The target was a fibrinogen C-terminal domain-containing protein from ray-finned fish (Actinopterygii).

Target sequence: MYTVKVLSKLRFPFPTDCSQELLNGALESGEVDIYPQGKEGRSVRVYCDMETDGGGWTVFQRRMNGRTDFYRTWTEYSAGFGNLSEEFWLGNDVLYNLTSVGPMSLRVDMRYGNKTVYAHYANFSIDSKERHYTLTVSGYTGNAGDSMRYHNSRPFSSWDKNPDPLGIHCARSYMGGWWYKNCYKTNLNGIYGANHDNQGIVWIDWKGKDVSIPFTEMKVRPSRFSPATHG

Starting nanobody, numbered sequentially along the chain: QVQLQESGGGLVQAGGSLRLSCAASGYTNRIEFMAWYRQAPGKEREFVAAIFSFGSTNYADSVKGRFTISRDNAKNTVYLQMNSLKPEDTAVYYCAAAQEFDDDGELYWGQGTQVTVSS

Predicted starting complex, target first:
Amino acid sequence: MYTVKVLSKLRFPFPTDCSQELLNGALESGEVDIYPQGKEGRSVRVYCDMETDGGGWTVFQRRMNGRTDFYRTWTEYSAGFGNLSEEFWLGNDVLYNLTSVGPMSLRVDMRYGNKTVYAHYANFSIDSKERHYTLTVSGYTGNAGDSMRYHNSRPFSSWDKNPDPLGIHCARSYMGGWWYKNCYKTNLNGIYGANHDNQGIVWIDWKGKDVSIPFTEMKVRPSRFSPATHG
Amino acid sequence: QVQLQESGGGLVQAGGSLRLSCAASGYTNRIEFMAWYRQAPGKEREFVAAIFSFGSTNYADSVKGRFTISRDNAKNTVYLQMNSLKPEDTAVYYCAAAQEFDDDGELYWGQGTQVTVSS
């Protein structure tokens, strides 16, 4: 009599982010379904980066080829747009769900030619839609320079909505959806390849205002995640 | 320290025109944009128009088509041409500016100039 082999159970049957999917044994980067609101919530298709800095990153933004228009409405930024295999914005509603359940870190990876840099923020979250997805970001490390600190505490805006009653409608001038202030130190949802008029994909502390960065990824992972936790 | 001086306010009849000016001084970096705000009695300050160093302009819906913002970059002076004025345009008009590369990103404010539109 043969004993039927017991099928392995996933540690996280409803992974809330890519870090849990990594702990389930998913070692290759790619598209997966996650459950940011847990078992009883909807699944969300995301791209997981399982390679960078030990993996487990849920990617919420990518720029790489200019094929996706980022001059989008509030509704489109709320819901997400683009293609997970190329350029996309995951959606502010999903990002809120990801960052509201526990402390999250932000990583921004950028490439220009042969050079790569990154910025890491130990604390990252956005508020709910009713609070206009207001950014909290702090705890910078990395080699790109700290261009995100400028944007801390700012509401999100798009060309059709500016929640700051005293604010300049920067989204209409800098052609993106972002946590604008007066107006930016970074503009990662700007016009692909725009090397003039300050409307490009910009990280001022790395490349200044006049060089559009041809590759960016923005991604989140739990702050207490340790890449070698099971090693 | 950036200082802003408004001028050109006054009393005008409905349907009339006024031109406001704002001159910036004391800046240590290029001015990124200059803007006009206004505050009517008992109301919160509100955005009116802005002009950026690269020439882009931005208007509140309530003034679009009636007001025109322009800039003399050589003098760091901004102008607000206000046409077809209405009594609801009555307010104190404030000039504001932002410098490039200011780590704090705070706006600098002028003292304001009164515009009164009589019916």
């Amino acid at each position: 009599m043969y004993t039927v082999k017991v099928l392995s159970k996933l540690r996280f049957p409803f992974p809330t982010d890519c870090s849990q999917e990594l702990l389930n044994g998913a070692l290759e980067s790619g598209e997966v379904d996650i459950y940011p609101q847990g078992k009883e919530g909807r699944s969300v298709r995301v791209y997981c980066d399982m390679e960078t800095d030990g993996g487990g990153w849920t990617v919420f933004q990518r720029r790489m080829n200019g094929r996706t228009d980022f001059y989008r409405t509030w509704t489109e930024y709320s819901a997400g747009f683009g293609n997970l295999s190329e350029e996309f914005w995951l959606g502010n509603d999903v990002l809120y769900n990801l960052t509201s359940v526990g402390p999250m870190s932000l990583r921004v990876d950028m490439r220009y030619g042969n050079k790569t840099v990154y910025a890491h923020y130990a604390n990252f979250s956005i508020d709910s839609k009713e609070r206009h997805y207001t950014l909290t970001v702090s705890g910078y490390t990395g080699n790109a320079g700290d261009s995100m600190r400028y944007h801390n505490s700012r509401p999100f805006s798009s060309w059709d909505k500016n929640p700051d009653p005293l604010g300049i409608h920067c989204a209409r001038s800098y052609m993106g959806g972002w946590w604008y202030k007066n107006c930016y130190k970074t503009n990662l949802n700007g016009i692909y390849g725009a090397n003039h008029d300050n409307q490009g994909i910009v990280w001022i502390d790395w490349k200044g205002k006049d060089v559009s960065i041809p590759f960016t990824e923005m991604k989140v992972r739990p702050s207490r995640f340790s890449p070698a936790t099971h090693g | 320290q950036v200082q802003l001086q408004e001028s050109g306010g006054g009393l005008v009849q409905a349907g009339g025109s006024l031109r406001l000016s704002c001159a910036a001084s004391g800046y240590t970096n290029r001015i990124e944009f200059m803007a006009w705000y206004r505050q009517a009695p008992g109301k919160e300050r509100e955005f009116v128009a802005a002009i950026f160093s690269f020439g882009s302009t931005n208007y509140a819906d309530s003034v679009k088509g009636r007001f025109t913002i322009s800039r003399d970059n050589a003098k760091n002076t901004v102008y607000l041409q206000m046409n077809s004025l209405k009594p609801e345009d009555t307010a104190v008009y404030y000039c504001a500016a932002a410098q490039e590369f200011d780590d704090d990103g705070e706006l600098y404010w002028g003292q304001g100039t009164q515009v009164t539109v009589s019916s």

All structures and effects on binding were computed, and none was tested by experiment.

## Phe33 to Arg

For the variant with Phe33 to Arg in the binder's CDR1, predicted affinity declined sharply from that of the starting design, which remained the template, the best design so far. Phe33 had rested against the target's Ile168 and Asn182. Arginine kept both contacts and added a hydrogen bond to the Asn182 backbone, while binder Arg30 came near the like charge of target Lys209. The new bond probably could not repay the cost of putting a charge beside nonpolar Ile168.

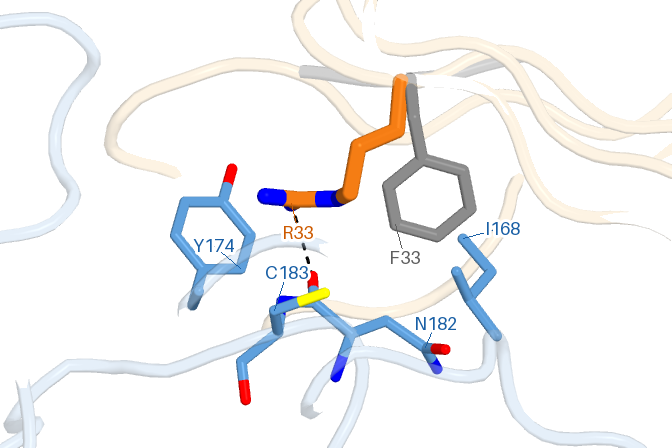
Phe33 to Arg, with the old side chain in gray, the new one in orange, and target Ile168, Tyr174, Asn182 and Cys183 in blue. The close-ups each come from a single predicted structure, whose polar contacts are dashed; the description keeps to bonds found in a majority of the models.

## Phe52 to Arg

Carrying Phe52 to Arg in CDR2, the binder was severely impaired in predicted binding relative to the template. The phenyl ring had lain against the target's Ser173, Tyr174 and Cys183, whereas the arginine could not be placed reliably. Its contacts were therefore unknown, but a flexible, charged chain was plausibly a poor substitute on this uncharged patch.

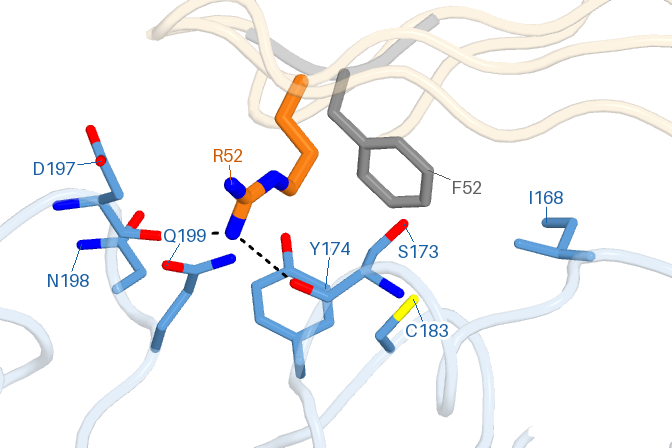
Phe52 to Arg, shown with target residues including Ser173, Tyr174 and Cys183.

## Ala35 to Met

Ala35 to Met in CDR1 brought predicted binding down against the template. Alanine had only grazed the target's Ile168, and methionine made fuller contact with it. That seemingly suitable nonpolar pairing did not explain the decline, although the longer chain may have been hard to accommodate.

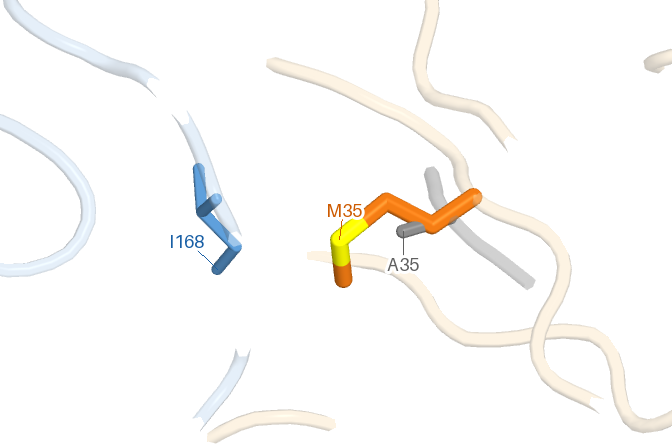
Ala35 to Met beside target Ile168.

## Asn58 to His

With Asn58 to His in CDR2, the binder was predicted to rank alongside the template. Asparagine had formed a hydrogen bond to the backbone of target His169. Histidine instead lay against Arg172 and Ser173 and bonded to the latter. One polar contact apparently made up for another, and the swap was not kept.

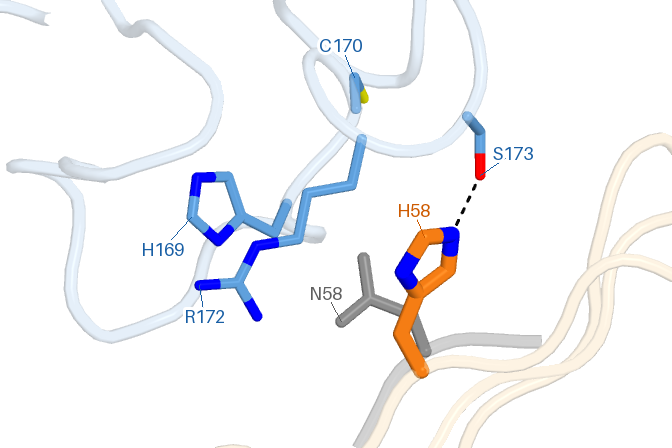
Asn58 to His with target His169, Cys170, Arg172 and Ser173.

## Leu107 to Ile

For the Leu107 to Ile variant in CDR3, computed affinity improved, and this design became the template. Both isomers touched the target's Asn182, so the contacts offered no clear explanation. Moving the branch closer to the backbone may have adjusted the local fit while preserving size and nonpolar character.

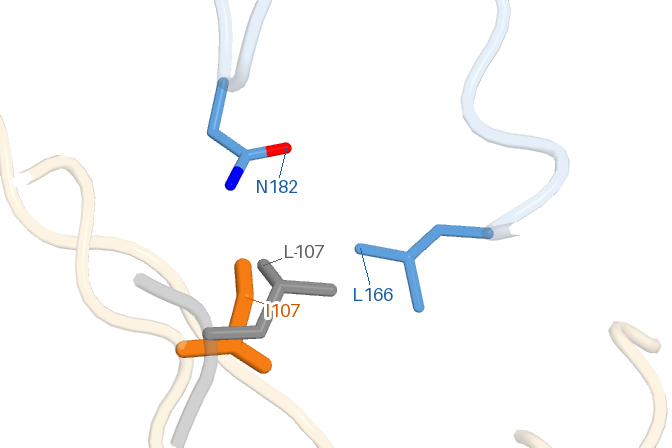
Leu107 to Ile with target Leu166 and Asn182.

## Glu32 to His

Carrying Glu32 to His in CDR1, the binder was expected to bind far more weakly than the template. Glutamate had made a hydrogen bond to target Tyr174 and a salt bridge with Lys209. Histidine turned to Asn182 and Cys183, bonding to the side chain and backbone of Asn182. Elsewhere, binder Phe47 lost contact with target Ile168, and binder Ile107 with Asn182. The new bonds seemed a poor return for the carboxylate's interactions and the wider disturbance.

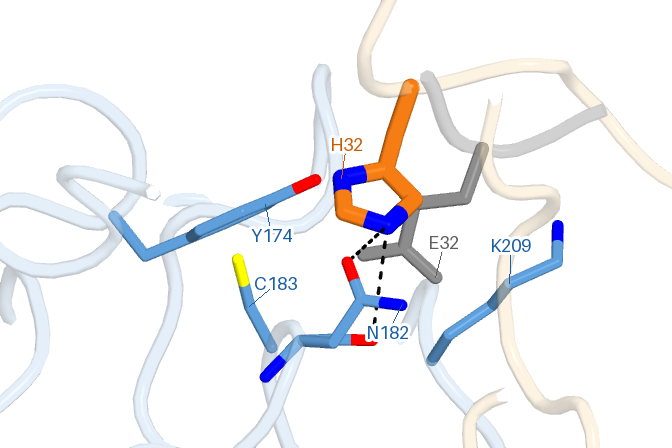
Glu32 to His among target Tyr174, Asn182, Cys183 and Lys209.

## Glu32 to Leu

Glu32 to Leu on the binder lowered modeled binding relative to the template. Leucine could form neither the hydrogen bond nor the salt bridge, and it merely brushed the target's Tyr174, Asn182 and Cys183. Similar bulk was apparently insufficient without the carboxylate.

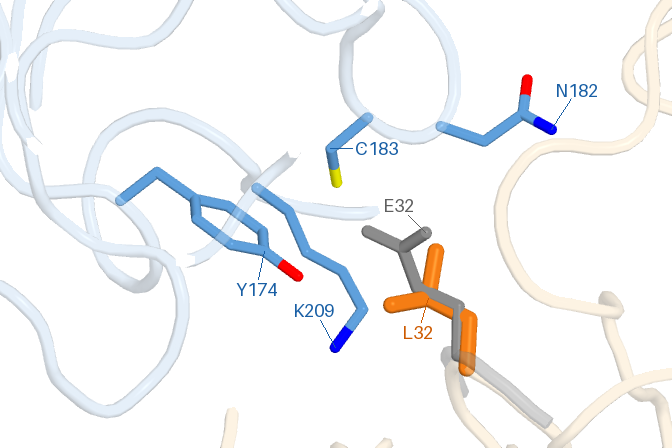
Glu32 to Leu with target Tyr174, Asn182, Cys183 and Lys209.

## Ser53 to His

With Ser53 to His in CDR2, the binder ranked above the template in predicted binding, and the swap was carried forward with Ile107. Serine had had no consistent partner, whereas histidine formed a hydrogen bond to target Asn198. Binder Phe101 also gained contact with target Lys209. The longer polar side chain probably spanned a gap that serine could not.

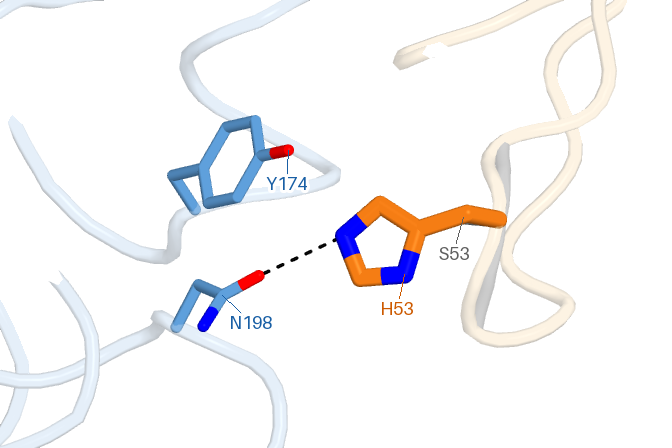
Ser53 to His near target Tyr174 and Asn198.

## Ile107 to His

For the Ile107 to His variant, predicted affinity declined steeply. Histidine replaced simple contact with target Asn182 by a hydrogen bond, but the binder's Phe47, Asn58 and Phe101 lost their packing against the target's Gly167, His169 and Lys209, respectively. Taken with the leucine result, this suggested a site sensitive to shape, where a polar ring unsettled other parts of the interface.

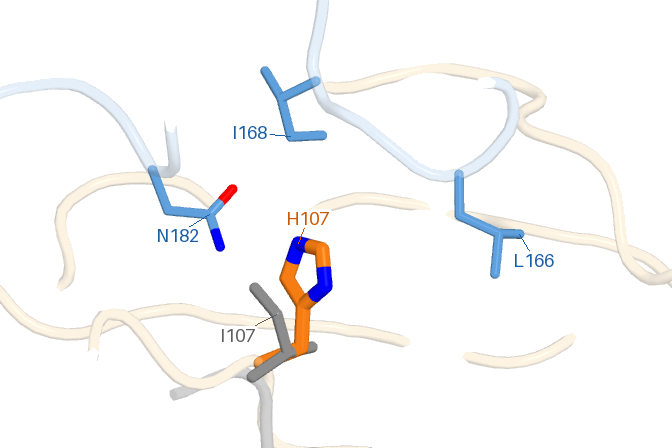
Ile107 to His with target Leu166, Ile168 and Asn182.

## Glu32 to Phe

Carrying Glu32 to Phe, the binder was greatly impaired in modeled binding compared with the template. The ring settled against target Asn182 and Cys183, giving up the bonds to Tyr174 and Lys209. The binder's Phe33, Phe47 and His53 also lost contacts. Both rings tried here fared worse than leucine, which suggested that rigid bulk added to the cost of removing the carboxylate.

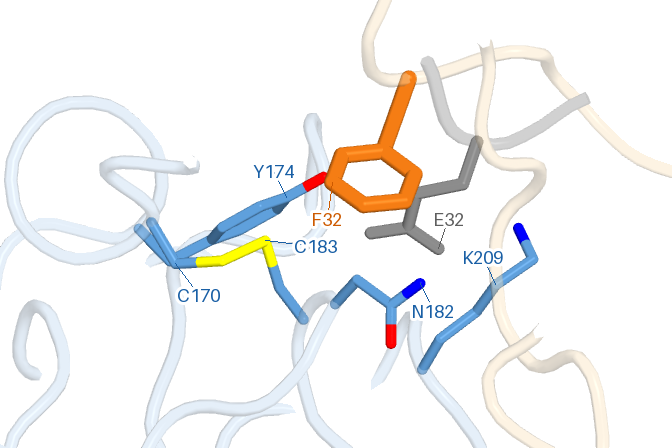
Glu32 to Phe among target Cys170, Tyr174, Asn182, Cys183 and Lys209.

## Asp102 to Leu

Asp102 to Leu in CDR3 sent predicted binding below that of the template. Either residue made only glancing contact with the target's Tyr150 and Lys185, leaving the decline unexplained. Aspartate may have offered a longer-range attraction to the lysine, or tolerated exposure to water better.

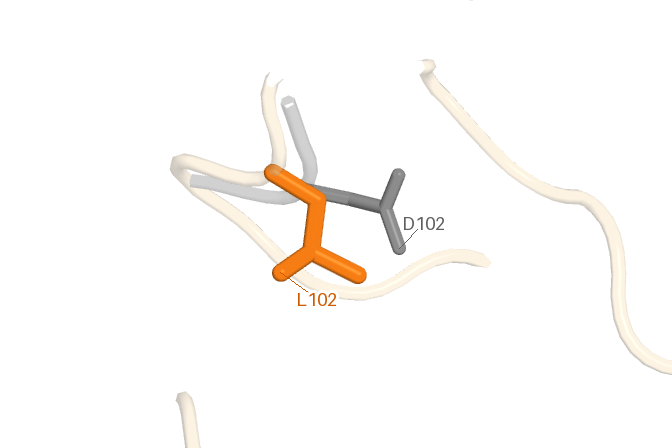
Asp102 to Leu, with no target residue close enough to be drawn.

## Asp103 to Glu

With Asp103 to Glu in CDR3, the binder was expected to rank about level with the template, which kept its aspartate. The salt bridge with target Lys185 gave way to faint contacts with Arg149, Tyr150 and Lys185. Negative charge near these basic residues may have mattered more than the exact pairing.

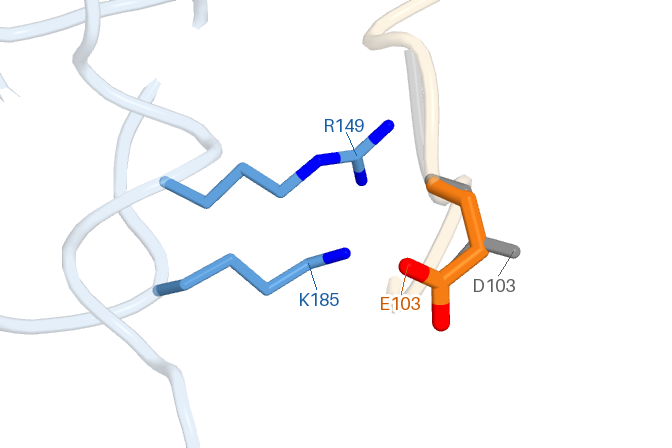
Asp103 to Glu near target Arg149 and Lys185.

## Gly105 to Ile

For the Gly105 to Ile variant in CDR3, computed affinity fell far below the template's. The glycine backbone had formed a hydrogen bond to target Asn182, which isoleucine lost as it leaned against Tyr150. Binder Glu100 gained a salt bridge with target Lys185, but binder Glu32 and Ser56 lost their hydrogen bonds to target Tyr174 and Ser173. A branched side chain probably prevented the close approach or loop shape that glycine allowed.

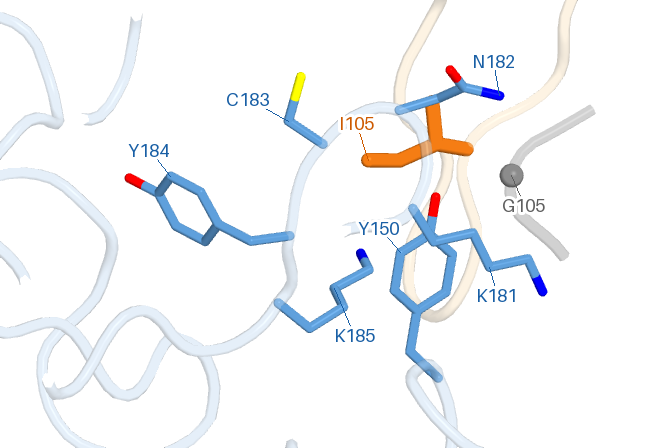
Gly105 to Ile with target Tyr150 and the stretch from Lys181 to Lys185.

## Phe54 to Leu

Carrying Phe54 to Leu in CDR2, the binder was improved in predicted binding and became the template. Leucine met the same target residues as the ring had: Ser173, Tyr174, Asp197 and Gln199. Binder Glu32 gained packing against target Tyr174 and Cys183 but lost its salt bridge with Lys209, which binder Arg30 now approached. Binder Phe47 and Phe52 also shed contacts. The smaller side chain may have fitted more comfortably, though these mixed changes did not establish why. The Glu32 salt bridge, at least, appeared dispensable in this setting.

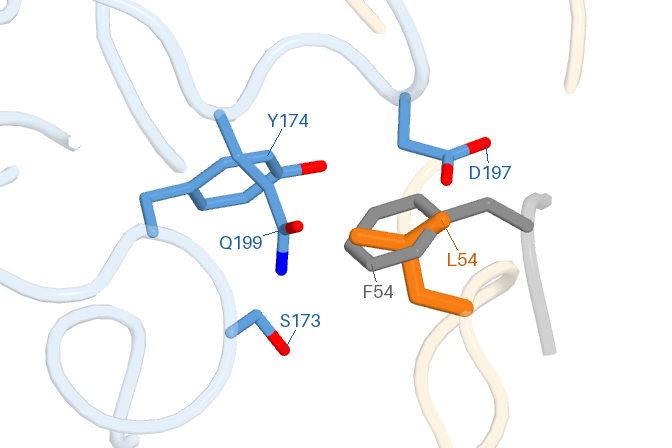
Phe54 to Leu with target Ser173, Tyr174, Asp197 and Gln199.

## Glu100 to Trp

Glu100 to Trp in CDR3 took predicted binding down from the template's level. Glutamate had formed a hydrogen bond to target Asn198, whereas tryptophan spread across Tyr174, Tyr184, Asn198, Ile204 and Lys209. Binder Arg30 and Phe52 gained contacts, but His53 and Leu54 lost theirs with target Tyr174, as did Phe101 with target Tyr184. The large ring seemed to compete for surface that its neighbors already used.

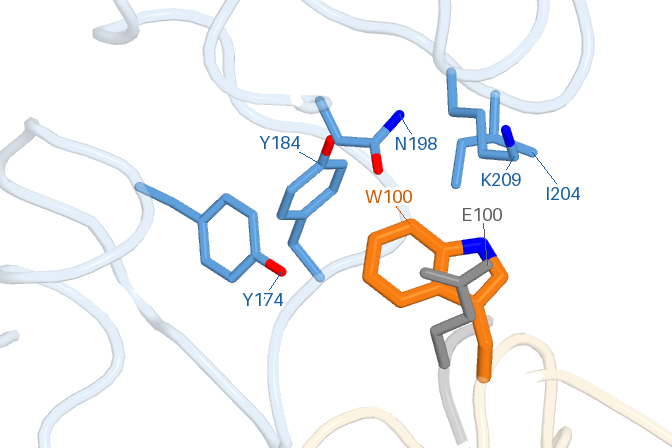
Glu100 to Trp among target Tyr174, Tyr184, Asn198, Ile204 and Lys209.

## What the predictions favored

The best design combined Leu107 to Ile, Ser53 to His and Phe54 to Leu. Its interface was modeled with confidence, and its predicted binding was far better than that of the starting nanobody.

Final sequence: QVQLQESGGGLVQAGGSLRLSCAASGYTNRIEFMAWYRQAPGKEREFVAAIFHLGSTNYADSVKGRFTISRDNAKNTVYLQMNSLKPEDTAVYYCAAAQEFDDDGEIYWGQGTQVTVSS

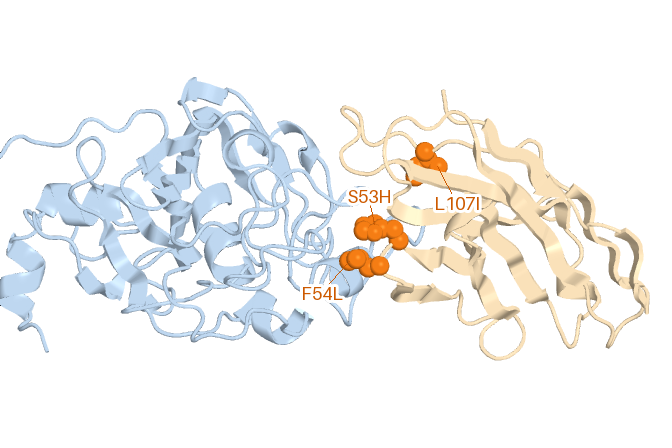
The final complex, with the target in pale blue, the binder in pale orange and the changed side chains as orange spheres.

The predictions favored aromatic cover for the target's Leu166 to Cys170 stretch and for Asn182 and Cys183. The binder supplied it through Phe33 and Phe52, with the untested framework residues Tyr37 and Phe47 alongside. Around target Tyr174, the preferred binder residues were leucine at 54, glutamate at 32 and histidine at 53, the last two both bonding to that tyrosine in the final model.

In CDR3, the models favored glycine at 105 for its backbone bond to target Asn182, acidic residues at 102 and 103 near Lys185, and glutamate at 100 beside Asn198. Binder Phe101 and the Asp104 backbone also contributed contacts but were never varied. Isoleucine did best at 107, although it had no steady target contact in the final model.

The predictions argued against arginine at binder positions 33 and 52, loss of the carboxylate at 32 or 102, histidine at 107, and added bulk at 35, 100 or 105. A new hydrogen bond or a broader contact often failed to help when it displaced interactions already in place.